# Recognizing the Helical Face of an Acylphosphatase

The binder covers a face of its target built mostly from helical surface, where greasy side chains sit among acidic and basic ones, with loops and a strand at the rim. The target is an acylphosphatase from Niabella, a member of a family of small enzymes that hydrolyze acyl phosphates; the sequence may be one domain of a longer protein. The structures and outcomes here were all computed: each mutation was judged by how a structure-prediction model rated the interface, and nothing was measured.

Target sequence: MKTKKIVITGKVQGVFFRKSAKEQADIMGILGTAENQSDGSVLIYAAGDEEPLQRFTDWCRKGPANATVTQVEVTDVPETQEYRWFEILG

Starting binder: MSSLSDEELIAELMRLFRKFAEKYGENSIYYLAFLGAESFIKNGRPIREKVARNAGALLHYGAKPPKLEEEAREIIERVYRKLKEKYLER

A model of the two together, with the target as the first chain:
């Protein structure tokens, strides 16, 4: 199990990005959180096995149909929080 | 009606996911669902609750093109209905 911090930039708020991400995470077995940031980005912490986590990260580069993703920054981070499921914050 | 145990239902669902993953390839929703379930089993996570949540997400996602195969949708819906009552809150 690994945890990634994923920051998604573009037209990504108000387009159901977080809801779509939760659906993908529930399908792929990814735990974590999704949260809108004040700078207009979406912040995701995603925890899972390497292959499902890579597939989830790849989805984030596309997003839902109404989103325009211009950049995705991915950082490996220490596993510092236990997640039960994938949750939308805020 | 067949009275399958939860373990038998999960095994049948996993077989279905593998069947359609082989047919449609590793970018398909079936492959992604298989990866998620396999990850939970491998890591000893709550597979029954995971499968119930996964089925719910698949039913919502699979209502969009490309739609789920009807055979797959029927089995997923049945699994969701049964496991939701047992393993998900309300």
């Amino acid at each position: 199990m690994k945890t990634k911090k994923i920051v998604i930039t573009g037209k990504v708020q108000g387009v159901f990005f977080r809801k779509s991400a939760k659906e993908q995470a529930d399908i792929m077995g990814i735990l974590g959180t999704a949260e809108n940031q004040s700078d207009g980005s979406v912040l995701i912490y995603a925890a899972g096995d390497e292959e499902p986590l890579q597939r989830f990260t790849d989805w984030c580069r596309k997003g839902p149909a109404n989103a325009t993703v211009t950049q995705v920054e991915v950082t490996d981070v220490p596993e510092t929080q236990e997640y039960r499921w994938f949750e939308i914050l805020g | 009606m067949s009275s399958l145990s939860d373990e038998e239902l999960i095994a049948e669902l996993m077989r279905l996911f593998r069947k359609f993953a082989e047919k449609y390839g590793e970018n398909s929703i079936y492959y992604l669902a298989f990866l998620g379930a396999e990850s939970f089993i491998k890591n000893g996570r709550p597979i029954r609750e995971k499968v119930a949540r996964n089925a719910g997400a698949l039913l919502h996602y699979g209502a969009k093109p490309p739609k789920l195969e009807e055979e797959a949708r029927e089995i997923i819906e049945r699994v969701y209905r049964k496991l939701k009552e047992k393993y998900l809150e309300r």

On the target, Ile27 and Met28 offer nonpolar surface, Glu23, Asp26, Asp49 and Glu51 carry negative charge, and Lys19 and Arg55 carry positive charge. Trp85 adds an aromatic surface from a loop. The starting binder, a 90-residue minibinder, met this face mainly with its second and third helices. Its Ile29, Leu32, Leu35 and Phe40 supplied nonpolar contacts, while Ser39, Lys42 and Asn43 all engaged Asp49. Each design below was compared with the parent, the best design up to that point.

## Lys50His and His60Glu

Lys50His with His60Glu: predicted better than the parent, here the starting binder. Both positions lie on helix 3. Lys50 had rested against the target's Trp85, whereas His50 made only marginal contacts near Asp26, Ile27 and Gly29. His60 had hydrogen-bonded to the target's Glu23; Glu60 instead formed a salt bridge with Lys19, though it sat close to the like-charged Glu23. The opposite charge at Lys19 may have helped, but the two mutations were not separated. Both were carried forward into the new parent.

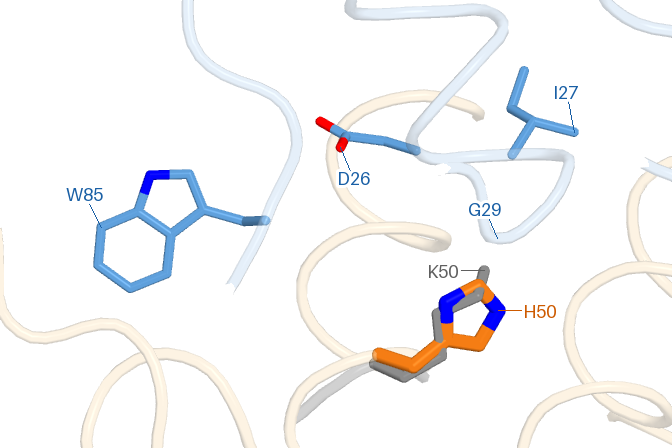
Lys50His near the target's Asp26, Ile27, Gly29 and Trp85, with the old side chain gray, the new one orange and the target residues blue. Dashes in these pictures mark polar contacts in a single prediction; the description keeps to bonds found in a majority of the models.

## Asn43Gln, Glu60Gln and Tyr61Gln

The variant carrying Asn43Gln, Glu60Gln and Tyr61Gln was predicted to be no different from the parent in binding. On helix 2, Gln43 kept the hydrogen bond to the target's Asp49. On helix 3, Gln60 lost the salt bridge to Lys19, and Tyr61 gave up its contact with Ile27 for a hydrogen bond from Gln61 to Gln24. Neutral Gln60 lost an attraction to Lys19 but also a repulsion from Glu23, so the effects may have offset one another. The parent was kept.

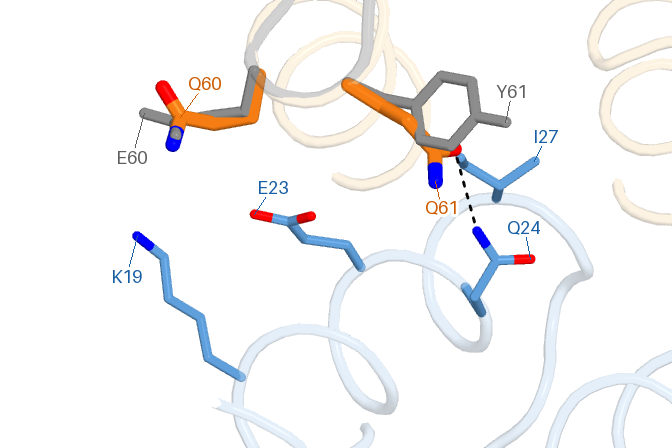
Glu60Gln and Tyr61Gln beside the target's Lys19, Glu23, Gln24 and Ile27.

## Glu26Asp, Asn27Pro and Lys42Tyr

Glu26Asp, Asn27Pro and Lys42Tyr together were predicted to make binding far weaker. In the parent, the backbone of Glu26 and the neighboring loop residue Asn27 both hydrogen-bonded to the target's Arg55, while Lys42 on helix 2 paired with Asp49. The model could not place the variant with confidence, so its new contacts cannot be read. Proline has no polar side chain to replace that of Asn27, which may have contributed, but the three changes were not tested apart. The parent stayed in place.

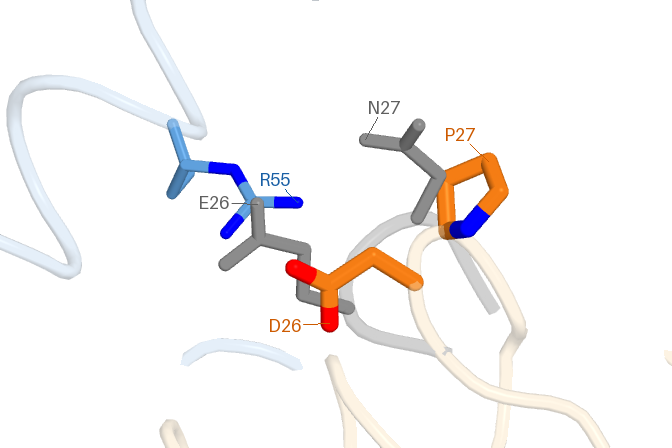
Glu26Asp and Asn27Pro near the target's Arg55, with the variant laid onto the earlier design's pose.

## Ser39Arg and Arg90Glu

Computationally, the binder carrying Ser39Arg and Arg90Glu bound far less favorably than the parent. Ser39, on helix 2, had hydrogen-bonded to the target's Asp49, and Arg39 replaced that bond with a salt bridge. Residue 90, at the end of the chain, had no steady target contact before or after. The contacts therefore do not explain so large a loss; the much greater bulk of arginine where serine had fitted is one possible cause. The parent was unchanged.

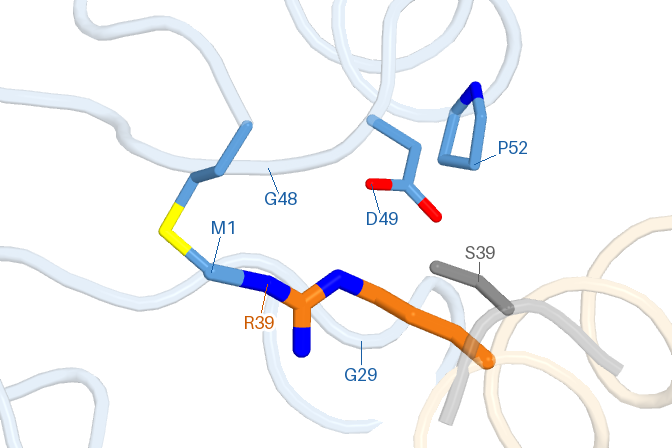
Ser39Arg with the target's Met1, Gly29, Gly48, Asp49 and Pro52.

## Asn27Asp, Ile29Val and Tyr31Trp

This design, carrying Asn27Asp, Ile29Val and Tyr31Trp, was predicted to match the parent in binding the target. In the loop, Asp27 exchanged a hydrogen bond for a salt bridge with the target's Arg55. On helix 2, Val29 still covered Ile27, but Trp31 lost the tyrosine's hydrogen bond to Glu51 and most of its contact with Arg55. The new charge pairing at Arg55 may have balanced the weaker contacts at position 31. The parent did not change.

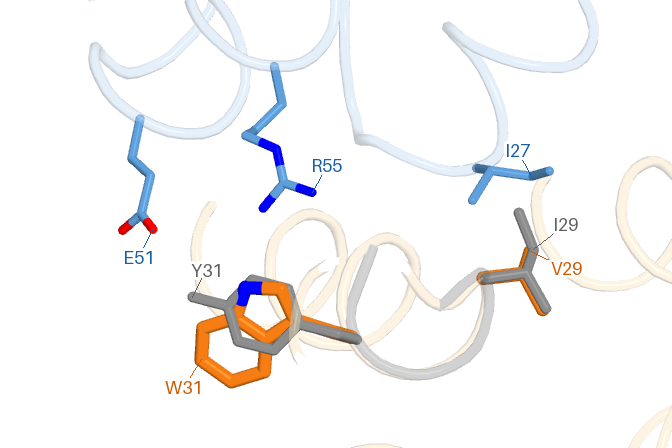
Tyr31Trp and Ile29Val facing the target's Ile27, Glu51 and Arg55.

## Leu32Val, Leu35Glu and Glu60Gln

With Leu32Val, Leu35Glu and Glu60Gln in the binder, predicted affinity for the target fell. Val32 still touched the target's Met28 and Arg55. Leu35, also on helix 2, had lain against Glu51 and Pro52; Glu35 kept Pro52 and gained a salt bridge with Arg55, but set a negative charge close to Glu51. Gln60 again lost the salt bridge to Lys19. Putting a charge where a nonpolar side chain had sat is a plausible cost, although the mutations were tested only together. The parent was retained.

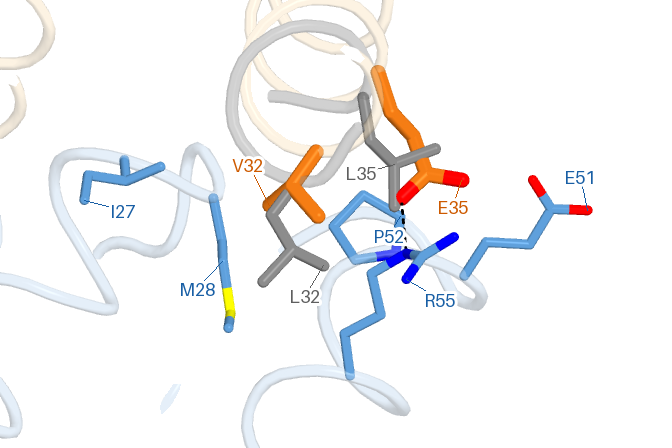
Leu35Glu and Leu32Val among the target's Ile27, Met28, Glu51, Pro52 and Arg55.

## Phe40Leu and Arg53Asn

Phe40Leu with Arg53Asn: predicted worse than the parent. Leu40, on helix 2, still sat against the target's Gly29, as the phenylalanine had. Arg53, on helix 3, had touched both Asp26 and Trp85, but Asn53 reached only Trp85. Asparagine is shorter than arginine, which may be why it did not span both residues; any cost of losing the ring at position 40 could not be separated. Neither change was kept.

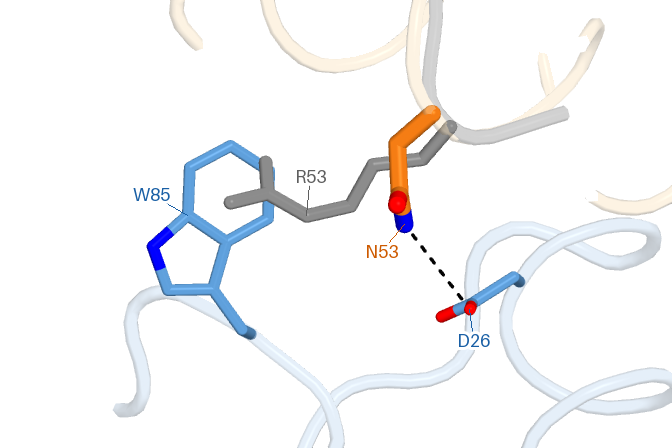
Arg53Asn between the target's Asp26 and Trp85.

## Glu26Trp and Ser39Tyr

The variant with Glu26Trp and Ser39Tyr was predicted to be a far weaker binder than the parent. Glu26 had used its backbone to hydrogen-bond to the target's Arg55, and Ser39 had hydrogen-bonded to Asp49. The model gave no dependable placement for the variant, so neither interaction could be followed. Tyrosine, like the arginine tried earlier at position 39, is much larger than serine, and crowding is a possible reason. Trp26 may have contributed as well. The parent remained.

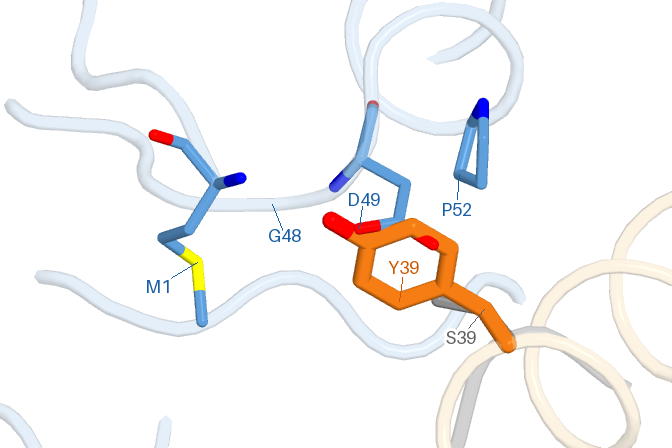
Ser39Tyr near the target's Met1, Gly48, Asp49 and Pro52, with the variant laid onto the earlier design's pose.

## Gly36Pro and Leu58Trp

Gly36Pro and Leu58Trp were predicted to make binding far weaker. Pro36, on helix 2, gained contacts with the target's Met28 and Pro52. Trp58, on helix 3, kept its contact with Ile27 and added a hydrogen bond to that residue's backbone. Elsewhere, Tyr31 lost its contacts with Glu51 and Arg55, and Phe40 lost Gly29. Proline fits poorly within a helix, so a disturbed helix 2 could account for those distant losses. The design was set aside.

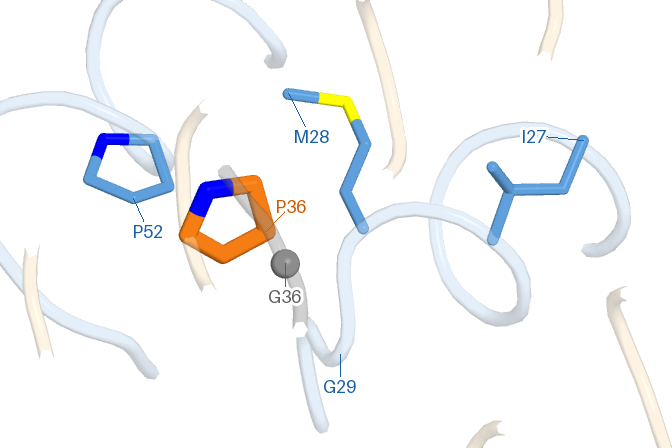
Gly36Pro with the target's Ile27, Met28, Gly29 and Pro52.

## Arg53Asn and Glu60Asp

Computationally, the binder carrying Arg53Asn and Glu60Asp bound less favorably than the parent. This time Asn53 kept the target's Asp26 and lost Trp85. Asp60 lost the salt bridge to Lys19 while remaining near the like-charged Glu23. Both replacements are shorter than the residues they replaced, which may have limited their reach, but the result does not show which mattered more. The parent was kept.

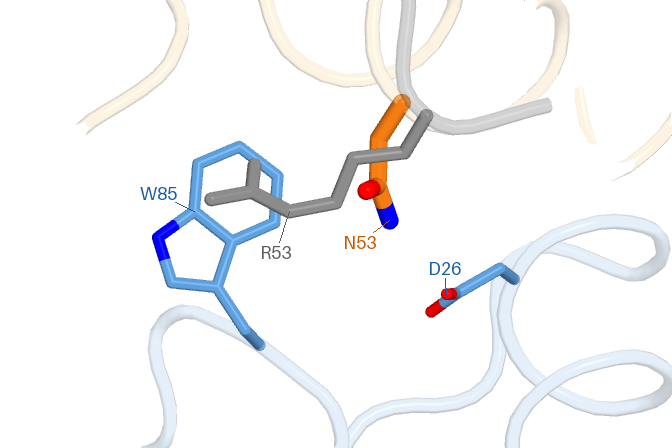
Arg53Asn beside the target's Asp26 and Trp85.

## Tyr31Phe, Leu32Ala and Asn43Ser

This design, with Tyr31Phe, Leu32Ala and Asn43Ser on helix 2, was predicted to underperform the parent by a wide margin. Phe31 still lay against the target's Arg55 but lost the hydrogen bond to Glu51. Ala32 made only marginal contact with Ile27 and Met28, and Ser43 no longer held Asp49. Alanine's small side chain probably left nonpolar surface uncovered, though the shares of the three mutations are unknown. The parent stayed as it was.

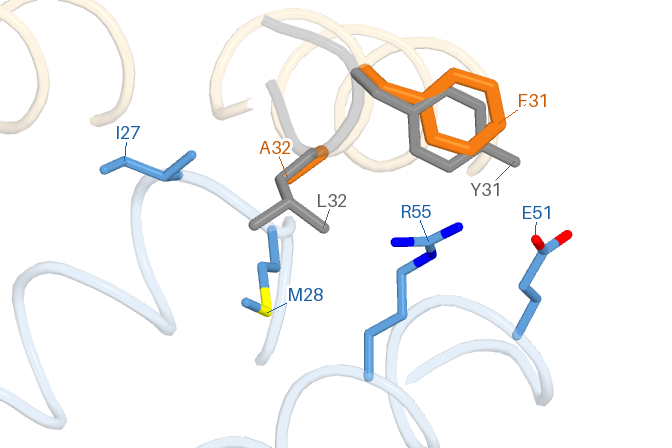
Leu32Ala and Tyr31Phe facing the target's Ile27, Met28, Glu51 and Arg55.

## Ile29Arg and Phe40Ala

With Ile29Arg and Phe40Ala in the binder, predicted affinity for the target fell. Ile29 had covered the target's Ile27, which Arg29 scarcely met. Ala40 lost the phenylalanine's contact with Gly29, and Ala57 on helix 3 also let go of Glu23 and Ile27. The likely common thread is lost nonpolar contact, from a charged side chain at one position and a very small one at the other. Neither mutation was adopted.

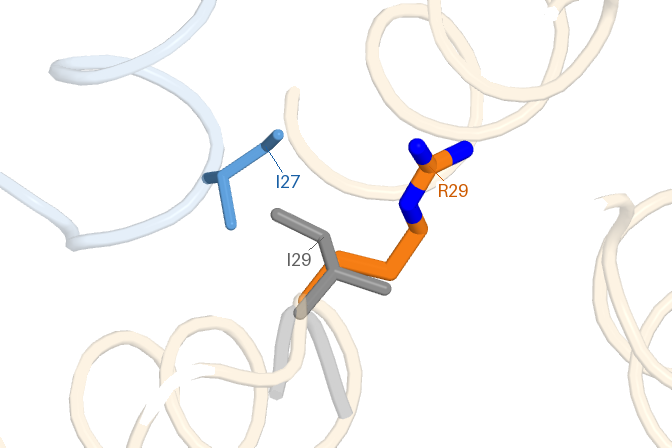
Ile29Arg against the target's Ile27.

## Leu32Ile and Glu60Asp

Leu32Ile with Glu60Asp: predicted far worse than the parent. Ile32 held the target's Met28 but lost Arg55, and Asp60 again lacked the salt bridge to Lys19. Isoleucine is as greasy as leucine but branches differently, so shape may matter at position 32. Even so, these modest changes in contact do not fully explain so large a drop. The parent was unchanged.

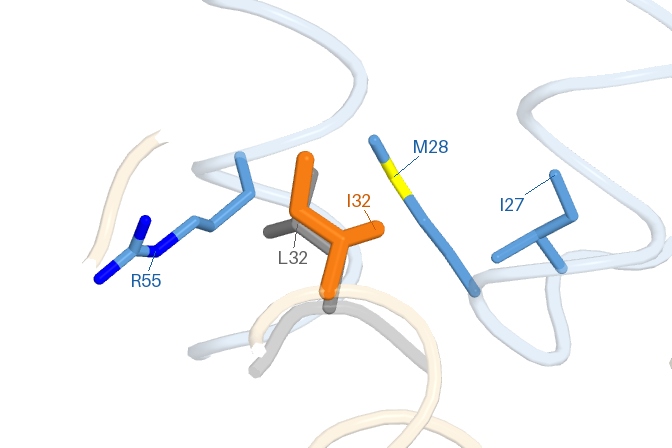
Leu32Ile near the target's Ile27, Met28 and Arg55.

## Leu35Arg and Arg90His

The variant with Leu35Arg and Arg90His was predicted to be a weaker binder than the parent. Arg35 formed a salt bridge with the target's Glu51 but gave up Pro52, and residue 90 again had no steady contact. Since Glu35 had also appeared in a weaker design, a charge of either sign may be a poor substitute for leucine's nonpolar surface here. The parent was retained.

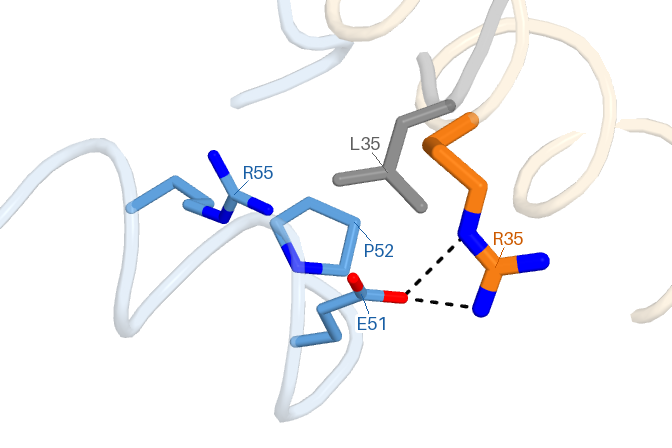
Leu35Arg with the target's Glu51, Pro52 and Arg55.

## Leu32Val and Ala33Leu

Leu32Val and Ala33Leu were predicted to make binding far weaker. Leu32 had covered the target's Met28 and Arg55, while Ala33 had only grazed Ile27. The variant could not be placed reliably, so its contacts offer no explanation. Val32 had kept its contacts in an earlier design, which makes the bulkier Leu33 a suspect, though not an isolated one. The parent remained.

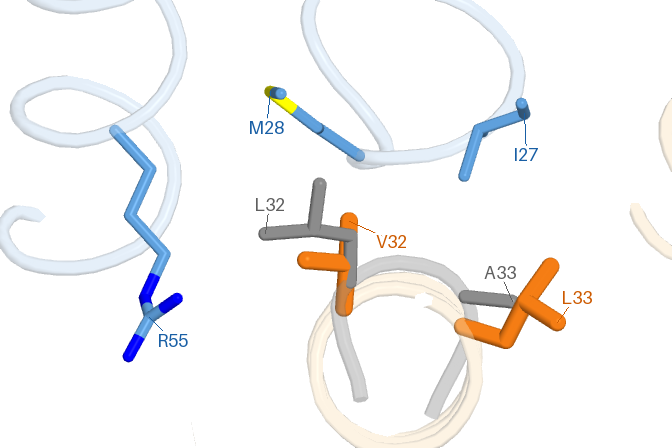
Leu32Val and Ala33Leu near the target's Ile27, Met28 and Arg55.

## Lys42Arg and Asn54Ser

Computationally, the binder carrying Lys42Arg and Asn54Ser bound more favorably than the parent. The contacts do not explain why. Arg42, on helix 2, lost the lysine's salt bridge with the target's Asp49, and Ser54, on helix 3, gave up a hydrogen bond to the backbone of Ile27 for marginal contact. Neither lost interaction appears to have been essential in this setting. Both mutations were carried forward into a new parent.

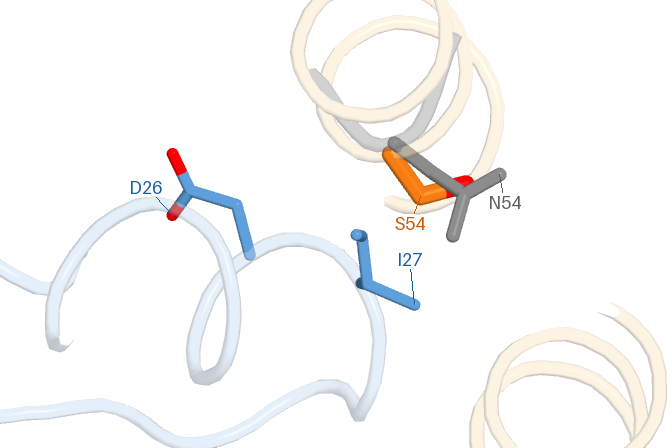
Asn54Ser beside the target's Asp26 and Ile27.

## Phe40Tyr, Arg42Trp and Leu83Phe

This design, carrying Phe40Tyr, Arg42Trp and Leu83Phe, was predicted to outperform the parent. Tyr40 kept the contact with the target's Gly29 and added a hydrogen bond to its backbone. Trp42 and Phe83, the latter on helix 4, had no steady target contact. Tyrosine's added polar group is a plausible source of the gain, but the other two changes cannot be excluded. All three were carried forward.

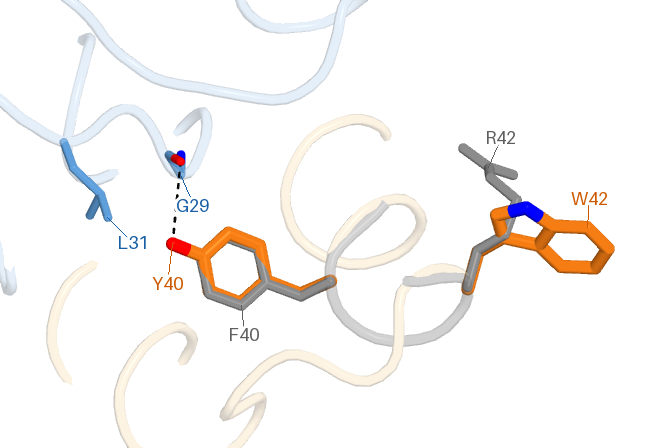
Phe40Tyr and Arg42Trp near the target's Gly29 and Leu31.

## The best design

The best design overall was this last one, predicted to be far better than the starting binder. It combined Lys50His, His60Glu, Asn54Ser, Phe40Tyr, Leu83Phe and, at position 42, tryptophan in place of the original lysine.

Final binder: MSSLSDEELIAELMRLFRKFAEKYGENSIYYLAFLGAESYIWNGRPIREHVARSAGALLEYGAKPPKLEEEAREIIERVYRKFKEKYLER

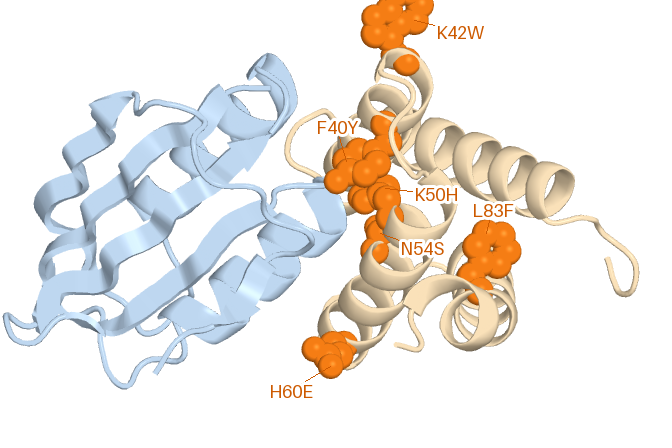
The whole final complex, with the target pale blue, the binder pale orange and the side chains that differ from the start shown as orange spheres.

## What this target wants from a binder

The predictions favor a nonpolar core on the binder's helix 2. Position 29 suits isoleucine, with valine tolerated in one combination, against the target's Ile27. Position 32 is best left as leucine, facing Met28 and Arg55: valine, isoleucine and alanine appeared only in weaker designs, always with other mutations. Leucine is also favored at 35, where both charged replacements accompanied losses. An aromatic residue suits position 40, and tyrosine can add a hydrogen bond to Gly29.

Around that core, the predictions favor small, polar Ser39 and an amide at 43 to meet Asp49, and asparagine or aspartate at 27 to meet Arg55. On helix 3, Arg53 can reach both Asp26 and Trp85, while Ala57 and Leu58 cover Ile27. Glu60 remains a compromise, because it lies close to Glu23 and its salt bridge with Lys19 was absent from the final model.

The changes to avoid are bulk at 39, proline at 36 and probably at 27, and charge within the nonpolar core. Enlarging Ala33 also looks risky. These cautions stay provisional, since every design combined mutations. Position 42 adds another: its changes accompanied gains without any steady contact, so counting contacts alone would have missed them.